Substitutions in a helical minibinder against a CsbD family protein

The binder covered a largely helical surface on a CsbD family protein from Tissierellia bacterium, where aromatic and aliphatic side chains lay among lysines and glutamates. The 81-residue minibinder met this surface mainly through its third helix, with support from the first and a smaller patch on the second. All structures and binding effects described here were computed, and experiments would be needed to confirm them.

Target sequence: MGDKVENKFDQAKGWMKEKWGWLTDDDFLEMEGKAEKIKAKVKDHYGDAKWEAEYDEFTREYPEYK

Starting binder sequence: MSPLDRMLDILEDILDELEELNRRGGGKKSKKKEEALARARQEQQEIREELEETGEETSERIRIRLIALFIIIMSIIQALA

Computed backbone of the complex, before any changes:
């Protein structure tokens, strides 16, 4: 993966931690289950229905990215 | 420039680079990824339009959409790795 993508992604992670104060470094660790900690915290914070309303549309069309 | 506009700019730059990397990869796998990237770019543009129309930096919907887009892009990065 190119250095430009990694640098920009790190910037996005830092920005997200600043603006969503309930996210931590551990939530962004690449793990089996593809960001399951972030998904769980978003669902806890906003509610399952609101999260699934925005996420399910994409994963329905592209299930390999679920 | 709003703080959410900055995040949208970062994600746009990532999408630009991913589209270039995917194009260099070629093949049928790259076309399926190309379609996923185009959908992610569409989502990024829709979020920016919603932010511009409402002007609401604290909108829960915009914030949830941004987190969802971030995770989708992360998944695409992993698929291109």
């Amino acid at each position: 993966m190119g250095d430009k993508v990694e640098n920009k992604f790190d910037q996005a992670k830092g920005w997200m931690k600043e603006k969503w104060g309930w996210l931590t470094d551990d939530d962004f660790l690449e793990m089996e289950g593809k960001a399951e900690k972030i998904k769980a915290k978003v669902k806890d914070h906003y509610g399952d229905a609101k999260w699934e309303a925005e996420y399910d549309e994409f994963t329905r069309e592209y299930p390999e990215y679920k | 420039m709003s703080p959410l506009d900055r995040m949208l700019d970062i994600l746009e730059d990532i999408l630009d680079e991913l589209e270039e990397l995917n194009r260099r990869g070629g093949g049928k796998k790259s076309k399926k990824k190309e379609e996923a990237l185009a959908r992610a770019r569409q989502e990024q543009q829709e979020i920016r339009e919603e932010l511009e129309e409402t002007g609401e930096e604290t909108s829960e919907r915009i914030r949830i959409r941004l987190i969802a887009l971030f995770i989708i892009i992360m998944s695409i990065i992993q698929a291109l790795a």

Each mutant carried substitutions in the binder and was compared with the parent sequence, meaning the best design up to that point.

The first mutant, L66->I with A81->I, left predicted affinity about the same. In helix 3, isoleucine 66 lay against target W20 as leucine had. At the C-terminus, I81 made fuller contact with target M1, but binder I77 lost its own contact there. Neither substitution was kept.

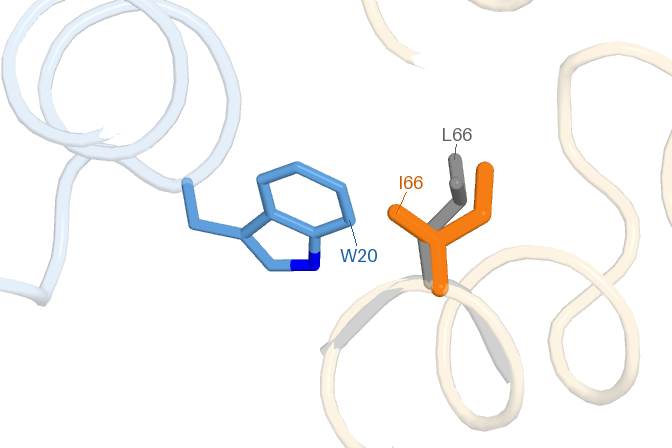
L66->I beside target W20, with the old side chain in gray, the new one in orange and target residues in blue. The close-ups each come from a single predicted structure, whose polar contacts are dashed; the description keeps to bonds found in a majority of the models.

L4->Y and I72->E together were predicted to impair binding severely. Binder L4 had rested on target W15, and I72 on target Y55 and F58. The mutant could not be placed reliably on the target. A carboxylate among aromatic rings was a plausible cause, though the tyrosine may have contributed.

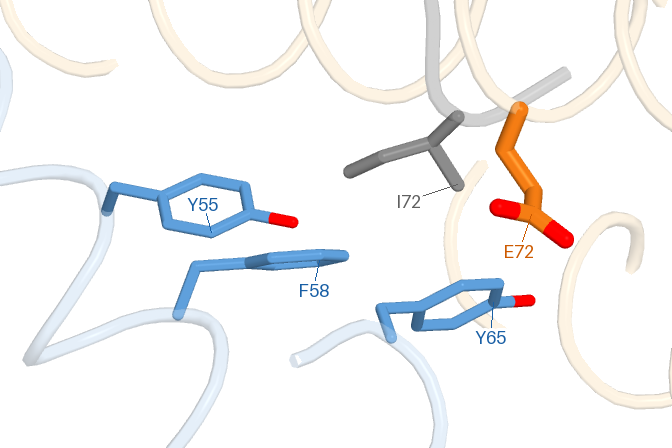
I72->E with target Y55, F58 and Y65.

A mutant carrying R61->Y, A68->P and A79->V was predicted to bind far worse and gave no dependable bound structure. Tyrosine could not reproduce the salt bridge from binder R61 to target E54. Proline, which lacks a backbone amide hydrogen, probably disturbed helix 3 where A68 had met target W51 and Y55. Binder A79 had made no consistent contact.

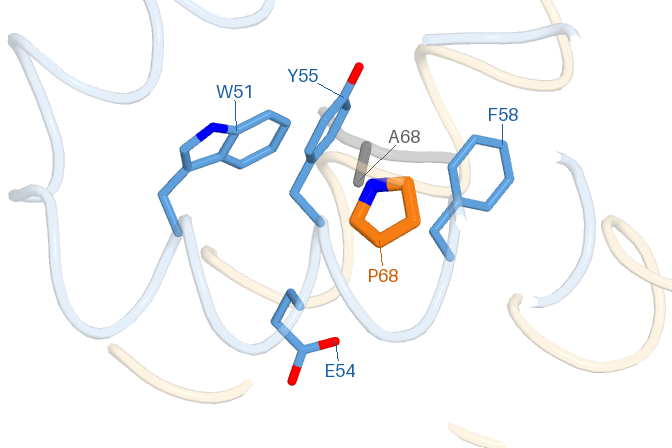
A68->P with target W51, E54, Y55 and F58.

With P3->V, R61->N, R63->Y and I67->E, predicted affinity decreased sharply, and the binding geometry became uncertain. Binder I67 had sat among target M16, W20, V42 and W51, a nonpolar setting likely to penalize a charge. The substitutions also replaced the arginines that had met target E54 and W20, while binder P3 had only grazed the surface.

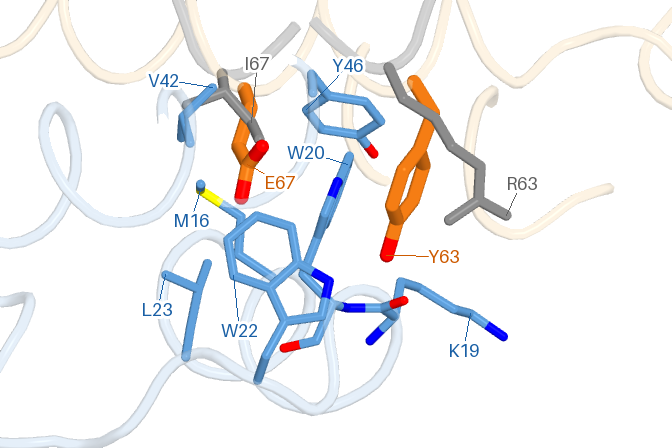
I67->E and R63->Y laid onto the parent's pose, near target M16, W20, V42 and Y46.

The pair I67->W and F70->M was expected to hurt greatly, and no trustworthy complex emerged. Both new side chains were hydrophobic, which suggested a problem of shape. Tryptophan may have been too bulky between target M16, W20 and V42, and methionine lacked the flat ring that binder F70 had set against target F9, A12, K13, M16 and F28.

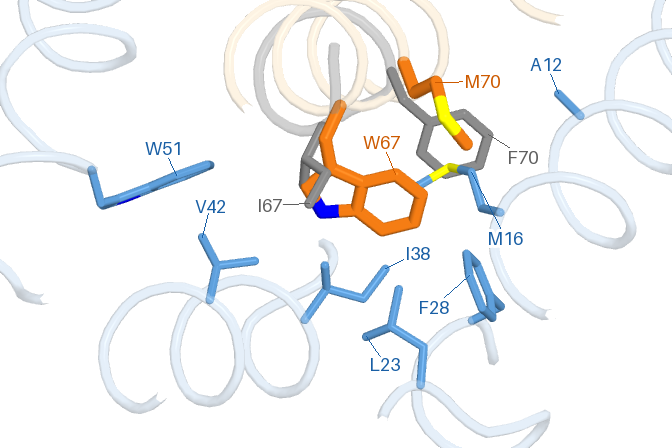
I67->W and F70->M overlaid on the parent's pose, among target A12, M16, F28, V42 and W51.

Combining I10->T, R63->Q, M74->F and S75->L increased predicted affinity. Binder Q63 stayed against target W20 and added hydrogen bonds to it and to target Y46. F74 kept target F9 and reached M31, while L75 kept target Y65 and reached K34. T10 touched target K8 and A12 as isoleucine had. Elsewhere, binder M7 shifted from target A12 and M16 toward K19 and W20, and I67 lost target W51. The hydrogen bonds, the larger nonpolar surface or both could have explained the gain. This mutant became the parent sequence.

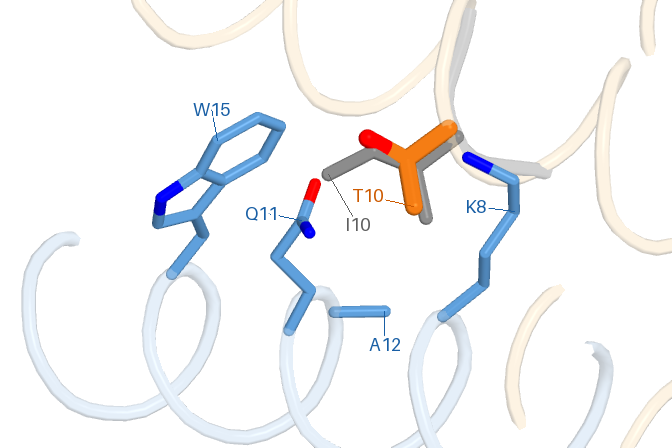
I10->T with target K8, Q11, A12 and W15.

M7->L with E60->D was predicted to improve binding. In helix 1, leucine kept target W15 and W20 and traded K19 for A12 and M16, and binder L4 picked up target W20. D60 preserved the contact with target Y46 and the salt bridge to K50. The contacts pointed to a better fit for the branched leucine, although it was not tested alone. Both substitutions were carried forward.

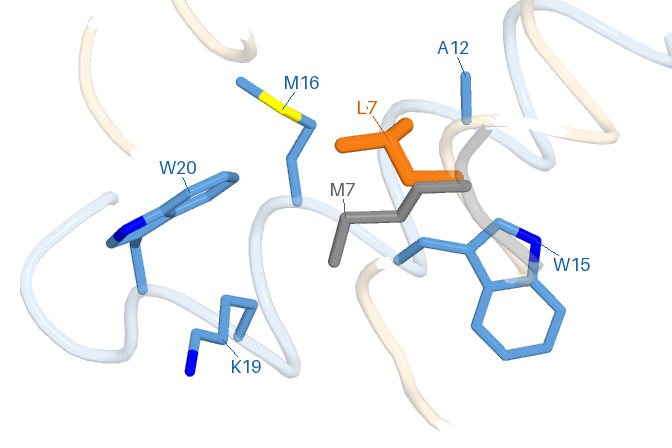
M7->L among target A12, W15, M16, K19 and W20.

The set K29->R, T58->N and I72->A was predicted to be harmful. Binder I72 had spanned target Y55, F58, T59 and Y65, whereas alanine reached only F58, and binder L69 lost that ring. A new hydrogen bond from N58, in a binder loop, to target K19 apparently did not make up for the thinner packing. Position 29 stayed out of steady contact.

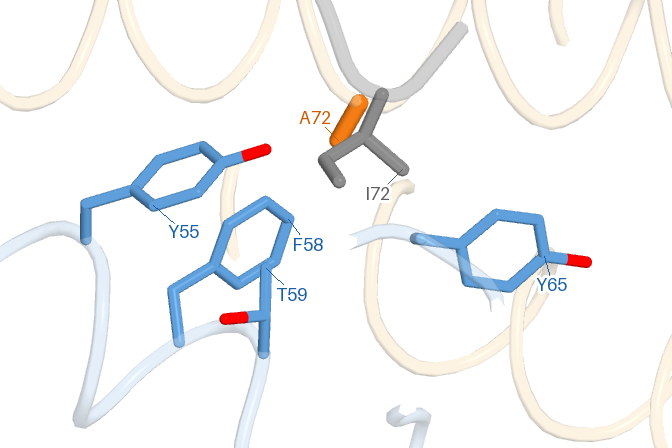
I72->A with target Y55, F58, T59 and Y65.

I64->A and I72->R brought a large decrease in predicted affinity, leaving the binder's placement unresolved. Alanine removed most of a side chain that had lain against target Y46, K50, W51 and E54. Arginine put a long, charged group where isoleucine had covered target Y55, F58 and Y65. Either change could have loosened helix 3 from the surface.

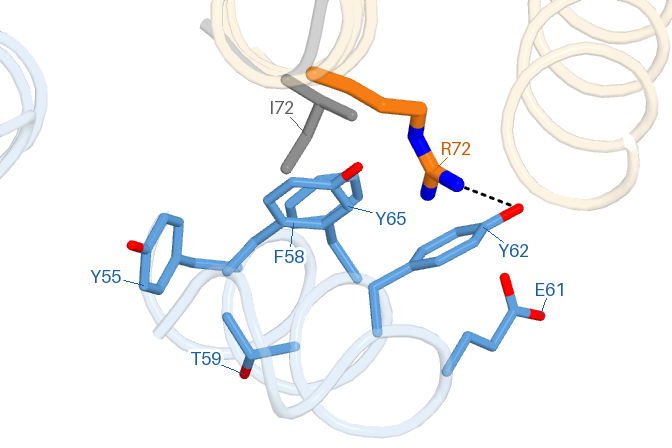
I72->R near target Y55, F58, E61, Y62 and Y65.

Together, T10->G, E35->S, D60->R and F70->M were predicted to be very harmful, and no reliable arrangement was found. Arginine 60 would have faced target K50 with a like charge in place of a salt bridge, and glycine may have destabilized helix 1. The ring of binder F70 was again removed from beside target F9 and F28. Binder E35 had made a backbone hydrogen bond with target Y62. These possible costs could not be separated.

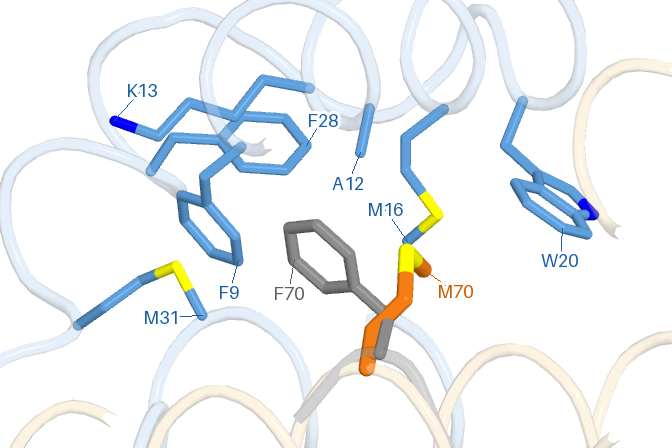
F70->M laid onto the parent's pose, with target F9, A12, M16, F28 and M31.

The mutant with D13->E, A68->L and I77->A was predicted to bind better. Binder A68 had touched target W51 and Y55, and leucine extended to E54 and F58 as well, plausibly filling spare room. E13 kept the salt bridge to target K8, while A77 kept target F9 but gave up V5. In helix 2, the backbone hydrogen bond with target Y62 passed from E35 to A40, and contacts with target F58 and Y65 were lost. All three substitutions entered the parent sequence.

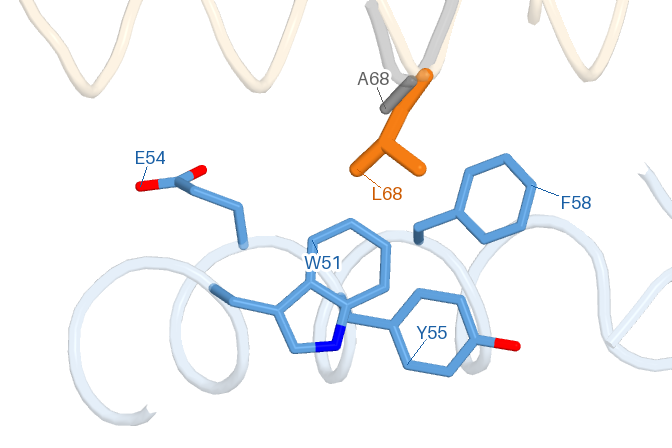
A68->L with target W51, E54, Y55 and F58.

E53->R and I73->L were predicted to be harmless but offered no clear gain, so the parent sequence stood. Binder position 53 made no lasting target contact with either charge. Leucine 73 met target F9 as isoleucine had, suggesting that either shape suited this spot, and binder A77 gained a contact with target M1.

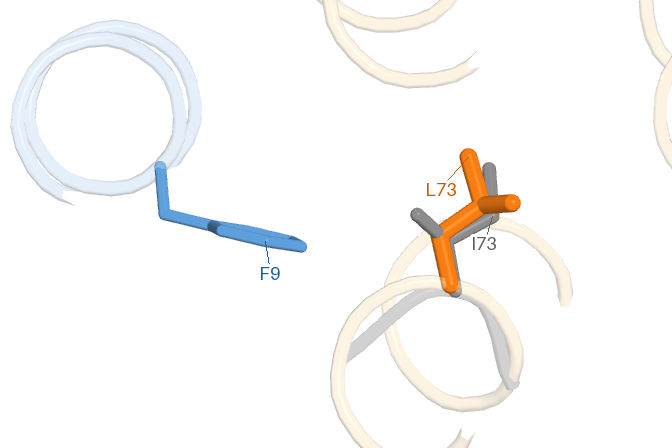
I73->L beside target F9.

L4->G with F74->M was expected to hurt substantially. Binder L4 had leaned on target K19 and W20, but glycine only brushed K19. Methionine 74 retained target F9 and M31 without reaching M1, and binder I64 lost target V42. Reduced nonpolar contact in both helices probably outweighed a new backbone hydrogen bond between binder E57 and target K19.

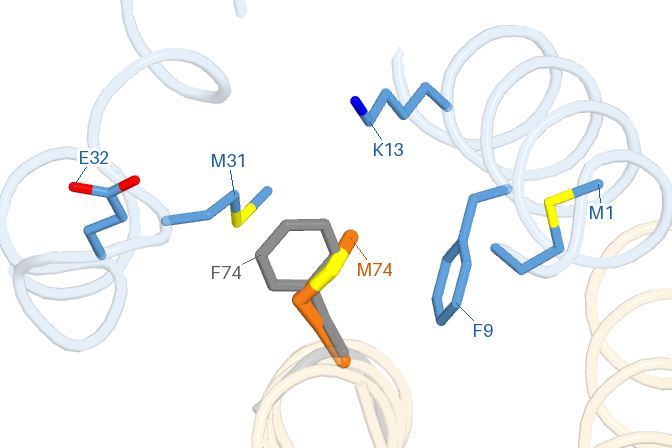
F74->M with target M1, F9, K13, M31 and E32.

After E43->I and A81->L, predicted affinity decreased. Isoleucine 43 removed a negative charge near target E61 and reached target F58 and Y62, while position 81 moved from target M1 to V5. These local changes did not explain the result. Helix 3 may have shifted unfavorably, since I64 lost target V42 and both R65 and L68 lost target E54, although binder R61 gained a salt bridge to target E57.

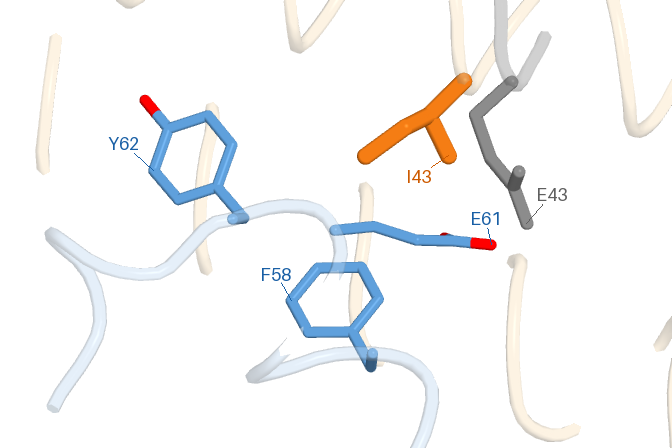
E43->I with target F58, E61 and Y62.

L7->M and I14->M, both in helix 1, were predicted to impair binding strongly. Methionine 7 exchanged target A12 for W15, and methionine 14 kept target K8 and F9. Along the same helix, P3 lost target E18, L4 lost target W20, and E17 lost its salt bridge to target K4. The flexible methionines may have seated the helix less well, consistent with the earlier gain that accompanied leucine at position 7.

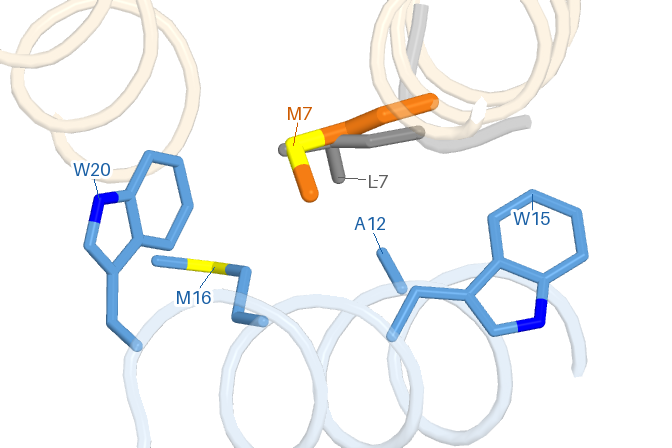
L7->M among target A12, W15, M16 and W20.

A mutant combining K29->R, K33->N and I72->A was predicted to bind worse. Alanine 72 kept target F58 and Y65 and formed a backbone hydrogen bond with Y65, but no longer reached Y62. Binder positions 29 and 33 had little or no target contact. The smaller side chain at 72 seemed the likeliest cause, though both mutants containing it also carried K29->R.

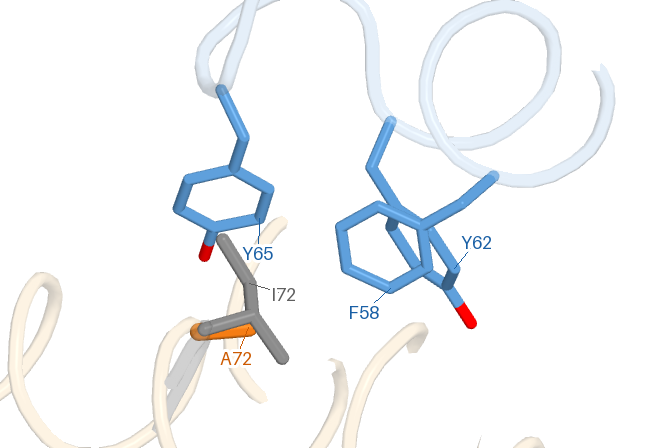
I72->A with target F58, Y62 and Y65.

With I64->T, L66->M, I71->L and F74->I, predicted affinity decreased steeply, and the complex could not be modelled with confidence. All four altered the contact face of helix 3. Threonine was smaller and more polar beside target V42, Y46 and W51, and isoleucine 74 offered no ring to target M1, F9 and M31. The other two reshaped side chains that had met target W20 (position 66) and A35, I38 and K39 (position 71). No single cause could be assigned.

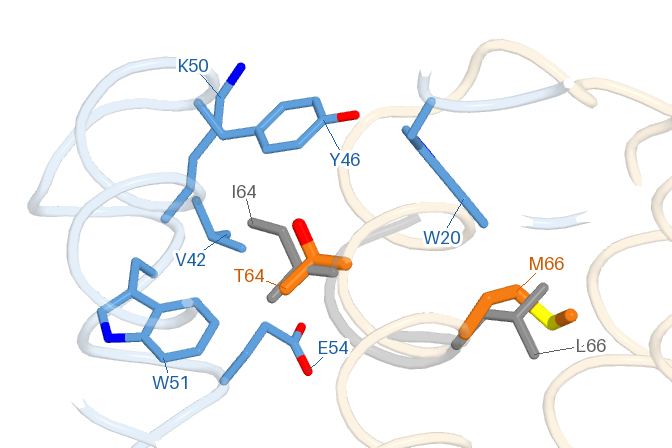
I64->T and L66->M with target W20, V42, Y46, K50, W51 and E54.

The best design overall carried M7->L, I10->T, D13->E, E60->D, R63->Q, A68->L, M74->F, S75->L and I77->A, and was predicted to bind far better than the starting design.

Final binder sequence: MSPLDRLLDTLEEILDELEELNRRGGGKKSKKKEEALARARQEQQEIREELEETGEETSDRIQIRLILLFIIIFLIAQALA

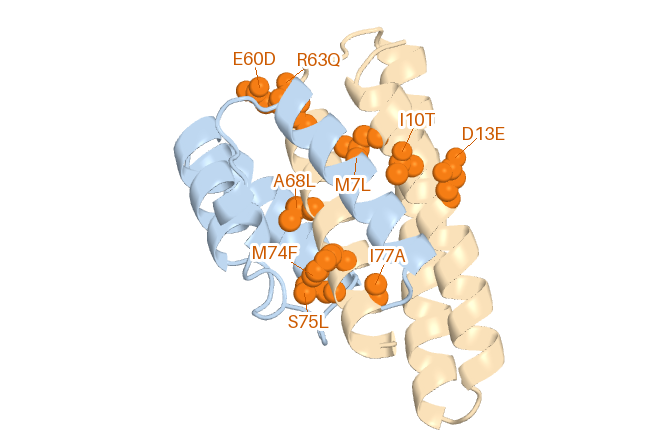
The whole final complex, with the target in pale blue, the binder in pale orange and side chains that differ from the start as orange spheres.

The predictions favored a closely fitted hydrophobic face on binder helix 3, although each positional preference was inferred from substitutions made in groups. Branched aliphatic side chains suited positions 64, 67 and 71, along target I38, V42 and Y46, and positions 68, 72 and 75, along target W51, Y55, F58 and Y65. Phenylalanines at 70 and 74 suited the patch around target F9 and M31. On helix 1, the favored residues were L4 and L7 near target W20, and I14 near target F9.

Around this core, the favored design paired binder E13, E17 and D60 with target K8, K4 and K50, and binder R61 with target E54, while Q63 hydrogen-bonded to target W20 and Y46. The predictions went against mutants with a charge at binder position 67 or 72, a positive charge at 60, proline or glycine in the contacting helices, smaller side chains at 64 or 72, tryptophan at 67, or no ring at 70 or 74.